# Reshaping an antibody interface with a ferredoxin

The target is a ferredoxin from Phormidium ambiguum IAM M-71. The binding site covers its N-terminus, several strands, and nearby loop and helix residues.

Target sequence: MSTKTVLVCQSKACRKLGAAKVLAVFLAHSVPEVTVIGSTCLGQCGNGPMVLIEPEHIWYDRVNPDEVPAVIERHLKNDKPVLTMLYAKFHPKLK

Starting antibody Fv: VH: QVQLQQSGPELVKPGVSVKISCKASGYTFTGQSMYWVKQRPGQGLEWIGWIRPFDGDTKYNEKFKGKATLTADTSSSTASMQLSSLTSEDSAVYFCARMGQLALAYWGQGTSVTVSS VL: DIVLTQSPASLAVSLGQRATISCRASESVYKYGLDLLNWYQQKPGQPPKLLIYRASNLESGIPARFSGSGSRTDFTLTINPVEADDVATYYCQQTASTPLTFGSGTKLEIK

Modelled complex:
Amino acid sequence: MSTKTVLVCQSKACRKLGAAKVLAVFLAHSVPEVTVIGSTCLGQCGNGPMVLIEPEHIWYDRVNPDEVPAVIERHLKNDKPVLTMLYAKFHPKLK
Amino acid sequence: QVQLQQSGPELVKPGVSVKISCKASGYTFTGQSMYWVKQRPGQGLEWIGWIRPFDGDTKYNEKFKGKATLTADTSSSTASMQLSSLTSEDSAVYFCARMGQLALAYWGQGTSVTVSS
Amino acid sequence: DIVLTQSPASLAVSLGQRATISCRASESVYKYGLDLLNWYQQKPGQPPKLLIYRASNLESGIPARFSGSGSRTDFTLTINPVEADDVATYYCQQTASTPLTFGSGTKLEIK
């Protein structure tokens, strides 16, 4: 059973900003108990590529494919969100 | 194995407060949000709120704002809910639960709260 | 708030027959490309037990005679064939919108 779900926005706006490659990097690096899903619009695509990690409700904005390994190693494997990547609009307490 | 162990039953008088605990084991406590659910006898289930132990952030069902206060103690891997100004409407079984697959996959055994005069 | 209306409220089914439980949402529970509707079984004195997540996915350890279908606003839990162990109350639940909400429940009995 997966304990985390990674939603990678695949809307047109996010794909123009590289979201397809972001999704591909997540899918290429499987993590036990983590499900990765290419999602429809997350409602924030002007700030894409957007990544939402549930059930913690952690949002990352402007995700570059080169940043995905940090999310995998720190957040998904070690339960430590990558604070420098957080979407500030939804995480004002952490920034 | 994921386990959520809740504190024992409470018999209390109206107007006081009670604190229900939920001790988590078998996973990294700070890596998952904890959900709270109320069930009155013979009635359905109501979501109270969640707490994210990583930073203490919370979300409440508006119905329970002012009634329930959610906290988490990362050193003991324990989530707690305080219910204030108790009335007979607060007599229920209260569950803590954790998600998996965007569903409430893991549940505590429940804590019965009985408010009687 | 998304209201989940279950029908029927109670259901009596013979052993070996099919049971069908409906859940209708007042608004679509489709979000992020997913139908965020879950099904739980609850027996007296026990917490709810997850059966089906995201409309149609069978939870690990749940027998294949349980299945879920539907999308958007209309969902169905099917138990086929019904066994004695299935006597319980069944709830649908949505996670598309806060507040999270549950259906009112369907009590299944063996006739």

All structures here, and all gains, losses and ties in binding, are computed rather than measured. Each chain is numbered sequentially. Antibody residues are marked heavy or light, and the others belong to the target.

## Heavy Q to L at position 32 and G to A at position 100

This design's predicted grip on the target tightens. Heavy Q32 hydrogen-bonds to the backbone of T3 and touches T3 and P55; leucine keeps only the P55 contact. Heavy G100 grazes S2, whereas alanine rests against M1, which heavy Q101 now also reaches. Added nonpolar contact may outweigh the lost bond and heavy L102's lost contact with T5, though neither swap can be credited alone. The design becomes the incumbent, the base for further swaps.

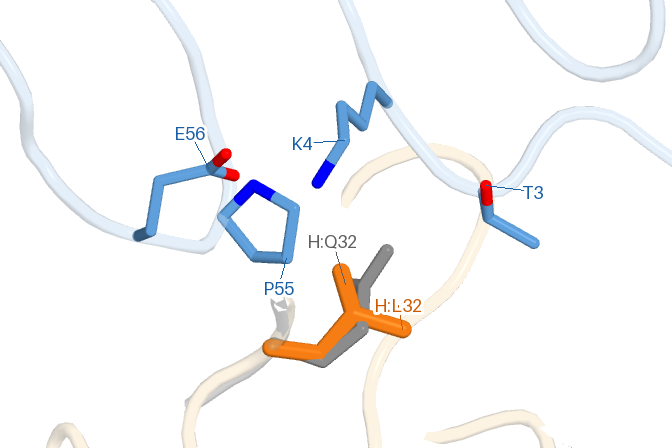
Heavy Q to L at position 32, with the old side chain gray, the new one orange, and target T3, K4, P55 and E56 blue. Here and below, any dashes link polar atoms that lie close in one sampled model; only those that persist from model to model count as bonds in the text.

## Heavy A to S at position 100

The modelled hold is about unchanged. Serine trades alanine's contact with M1 for a hydrogen bond to the S2 backbone, while heavy Q101 loses its own backbone bond to S2 and its contact with M1. The changes appear to cancel, and the incumbent stays.

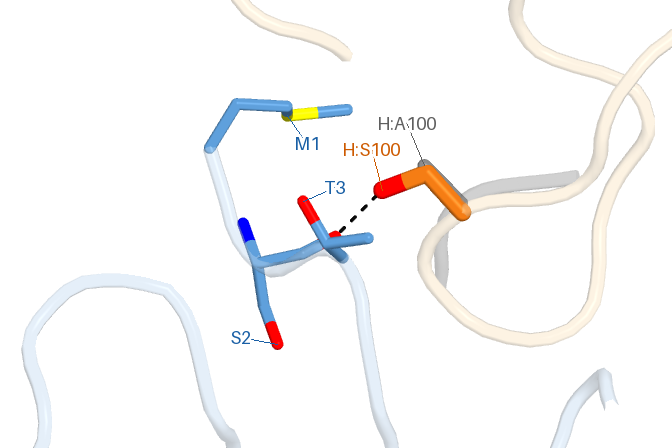
Heavy A to S at position 100, beside target M1, S2 and T3.

## Heavy T to V at position 28 and G to L at position 31

The computed verdict on this pair is stabilizing for binding. Heavy V28 still touches D79, without threonine's hydrogen bond. Heavy G31 offers only a backbone bond to K4; leucine gives that up but spreads across E56, D79 and P81. Neighbouring contacts shift, with gains at T3, K4 and H57 and losses at E56, I58 and L83. Filling the space beside glycine is a plausible benefit, although the swaps are not separated. Both enter the incumbent.

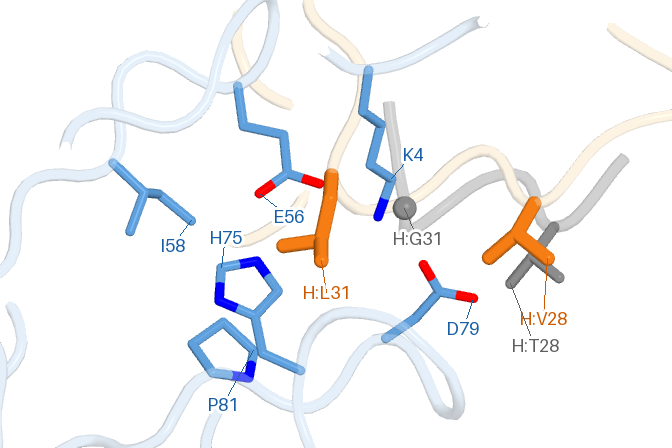
Heavy G to L at position 31 and T to V at position 28, near target K4, E56, D79 and P81.

## Heavy L to H at position 31

Against the incumbent, this swap is predicted to lose heavily. The design has no reliable bound arrangement, so its contacts are unknown. A rigid, polar ring may be a poor substitute for leucine among E56, D79 and P81. Leucine stays.

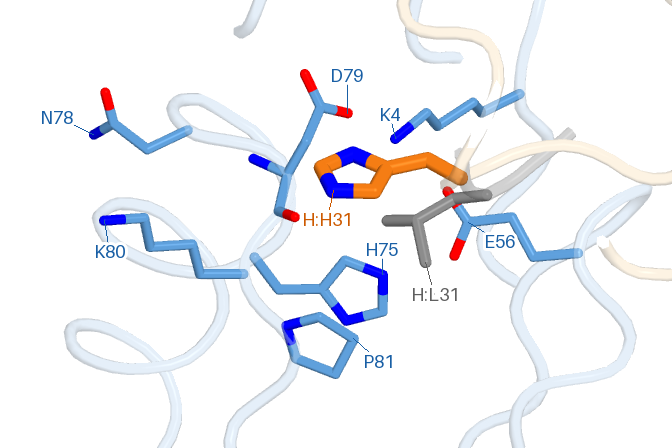
Heavy L to H at position 31, overlaid on the earlier design's pose near target E56, D79 and P81.

## Heavy A to N at position 100 and light E to Y at position 59

The predicted grip loosens. Both original residues lie against M1, but heavy N100 only brushes T3 and light Y59 finds no lasting partner. Heavy A105 also leaves M1, and heavy Q101 no longer packs against S2. Uncovering the N-terminus probably explains the decline, and neither swap is kept.

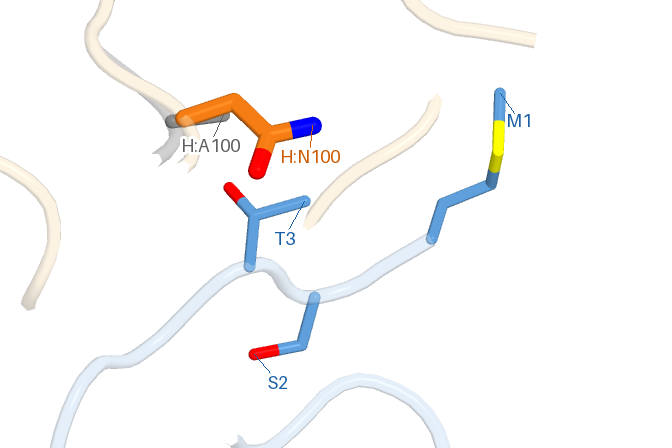
Heavy A to N at position 100, beside target M1, S2 and T3.

## Heavy Q to N at position 101

Here the antibody's modelled hold is stronger. Asparagine preserves glutamine's contacts with M1 and S2, including the bond between backbones, and adds a side-chain hydrogen bond to the S2 backbone. Being one carbon shorter seems to position the amide better. Although heavy R98 loses a bond to T3, this design becomes the incumbent.

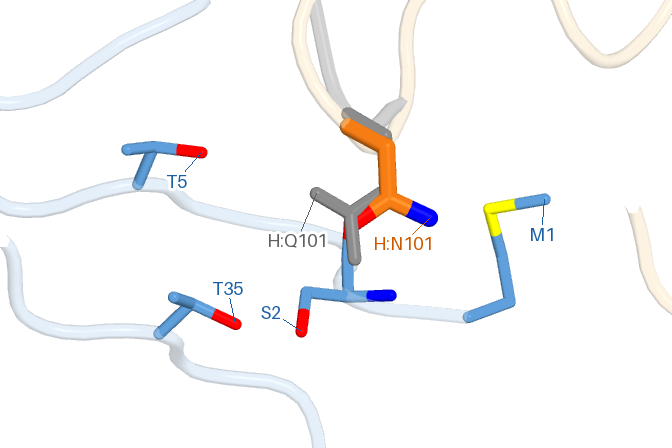
Heavy Q to N at position 101, with target M1, S2, T5 and T35.

## Heavy A to G at position 100 and light G to L at position 33

The prediction for this pair is strongly destabilizing. Heavy position 100 now only skims the N-terminus with either residue. Light L33 touches T40 but loses glycine's backbone bond to it, and light Y32 loses its backbone bonds to T40 and its contact with L52. The added bulk probably keeps this loop from approaching closely. The incumbent stands.

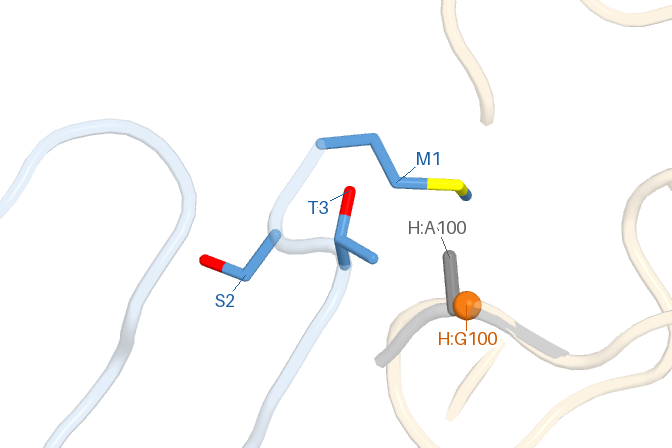
Heavy A to G at position 100, beside target M1, S2 and T3.

## Heavy S to A at position 33 and A to F at position 105

This design is expected to beat the incumbent on binding. Heavy S33 hydrogen-bonds to H57 and the P55 backbone; alanine instead bonds to P55 backbone to backbone. Heavy A105 has no steady partner, whereas phenylalanine reaches M1, whose flexible, sulfur-containing side chain suits an aromatic ring. Heavy N101 loses its packing against S2. Either swap could supply the gain, and both are carried forward.

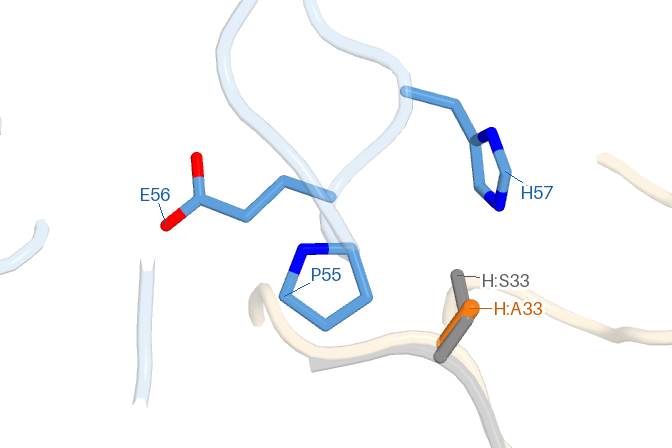
Heavy S to A at position 33, with target P55, E56 and H57.

## Heavy F to L at position 54 and R to N at position 98

The computed grip loosens sharply, and no dependable pose emerges. In the incumbent, heavy F54 lies against P81 and L94, while heavy R98 hardly reaches T3. Losing the ring may matter, or arginine may support its own loop; the contacts cannot settle this. Both swaps are dropped.

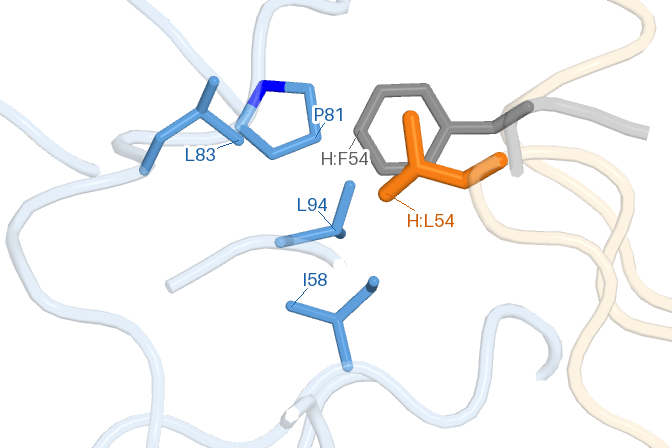
Heavy F to L at position 54, with target I58, P81, L83 and L94.

## Heavy Y to K at position 35

The predicted hold is far weaker. Lysine hydrogen-bonds to H57 as tyrosine does, and heavy L32 gains contact with E56, but heavy W50 loses its bond to H57. A flexible, charged side chain may be costly to bury and support its neighbours less well than a ring. Tyrosine stays.

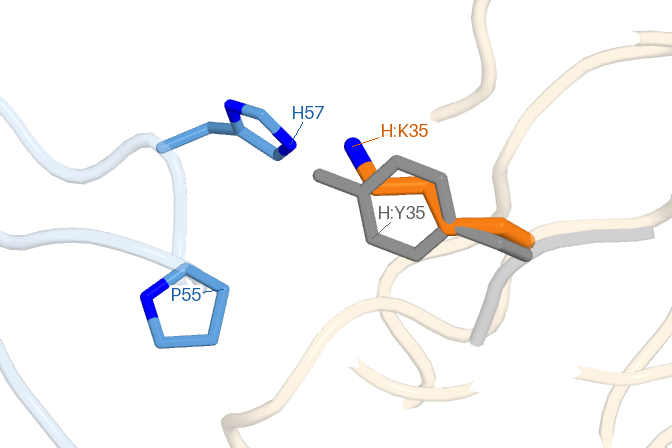
Heavy Y to K at position 35, beside target P55 and H57.

## Heavy A to I at position 33 and F to W at position 105

The modelled effect on binding is severely destabilizing. The design cannot be placed with confidence, leaving the fate of the P55 bond and M1 contact unknown. Both swaps add bulk, and branched isoleucine may crowd a spot where two backbones meet. Neither is kept.

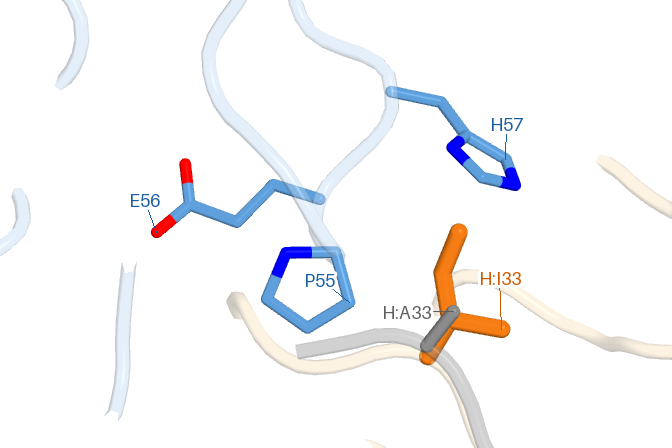
Heavy A to I at position 33, with target P55, E56 and H57.

## Heavy F to V at position 105 and light Y to A at position 32

Against the incumbent, this pair is predicted to lose. Heavy V105 still touches M1. Light A32 retains one backbone bond to T40 but gives up tyrosine's contacts with L7, L42 and L52. Exposing that hydrophobic patch is the likelier cost, and the incumbent remains.

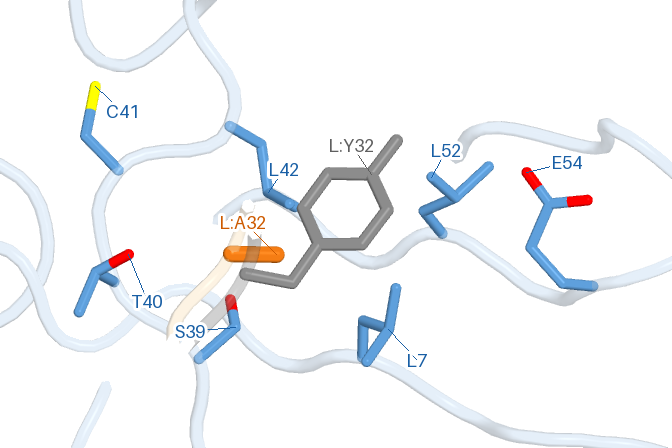
Light Y to A at position 32, near target L7, T40, L42 and L52.

## Heavy L to F at position 31 and light Y to M at position 30

The modelled grip slackens. Heavy F31 meets E56, D79 and P81 just as leucine does, and light M30 loses tyrosine's faint contact with T40. Heavy L32 gains E56, but heavy W50 loses its H57 bond and heavy R52 leaves I58. The larger ring may disturb its neighbours. Both swaps are set aside.

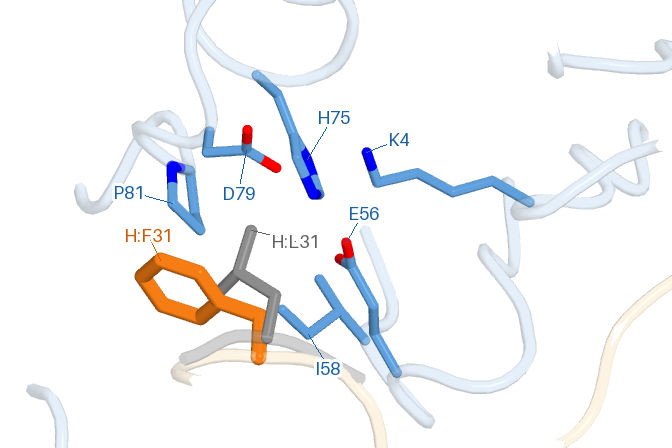
Heavy L to F at position 31, among target E56, I58, D79 and P81.

## Heavy Y to V at position 35 and F to W at position 105

The expected hold is much weaker, with no trustworthy pose to inspect. Valine cannot reproduce tyrosine's hydrogen bond to H57, and tryptophan may fit less well than phenylalanine beside M1. Their effects cannot be separated, and the incumbent stays.

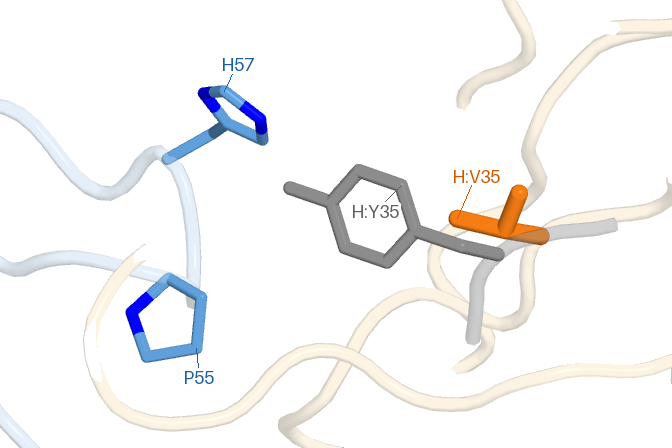
Heavy Y to V at position 35, beside target P55 and H57.

## Heavy F to L at position 54 and D to E at position 55

The computed verdict is strongly destabilizing for binding. Heavy L54 keeps L94 but loses P81. Heavy E55 also keeps L94 and adds hydrogen bonds to H91 and K93. Elsewhere, packing shifts, heavy W50 loses its bond to H57, and heavy R52 loses its bond to the E56 backbone. The new bonds apparently cannot repay these losses, and neither swap is kept.

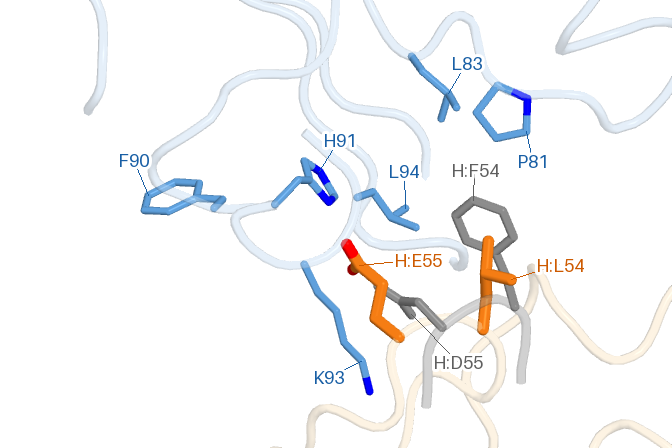
Heavy D to E at position 55 and F to L at position 54, near target P81, H91, K93 and L94.

## The resulting antibody

The best design is predicted to bind far better than the start. Its swaps are all on the heavy chain: T to V at position 28, G to L at 31, Q to L at 32, S to A at 33, G to A at 100, Q to N at 101 and A to F at 105.

Final sequence: VH: QVQLQQSGPELVKPGVSVKISCKASGYVFTLLAMYWVKQRPGQGLEWIGWIRPFDGDTKYNEKFKGKATLTADTSSSTASMQLSSLTSEDSAVYFCARMANLALFYWGQGTSVTVSS VL: DIVLTQSPASLAVSLGQRATISCRASESVYKYGLDLLNWYQQKPGQPPKLLIYRASNLESGIPARFSGSGSRTDFTLTINPVEADDVATYYCQQTASTPLTFGSGTKLEIK

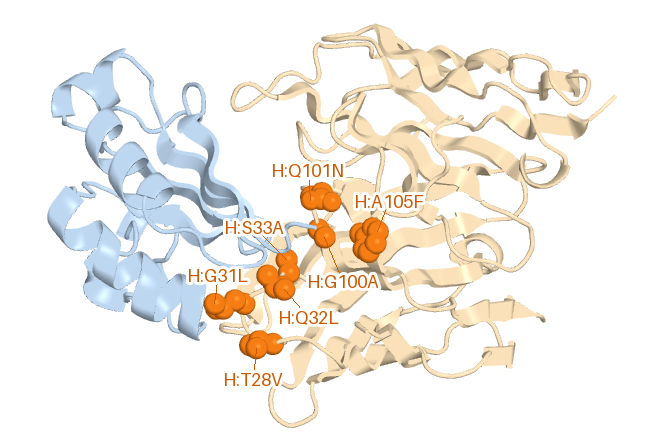
The whole final complex, with the target pale blue, the antibody pale orange and the changed side chains as orange spheres.

## What this target wants

The predictions favor aliphatic side chains in the first heavy-chain loop: V28 against target D79, L31 across target E56, D79 and P81, and L32 over target T3, K4 and P55. A small heavy A33 accompanies them, bonding through its backbone to P55. At the N-terminus, they favor the short amide of heavy N101 for S2 and a hydrophobic partner, heavy F105, for M1.

They also favor retaining the aromatics: heavy Y35 and W50 at H57, heavy F54 on P81 and L94, and light Y32 over L7, L42 and L52. Heavy R52 and light G33 supply hydrogen bonds worth preserving, to the E56 and H57 backbones and to T40 respectively.

The predictions disfavor histidine at heavy 31 and lysine at heavy 35. Paired swaps also caution against bulk at position 33 of either chain, phenylalanine at heavy 31, leucine at heavy 54 and tryptophan at heavy 105. An extra hydrogen bond is best judged together with the contacts it displaces.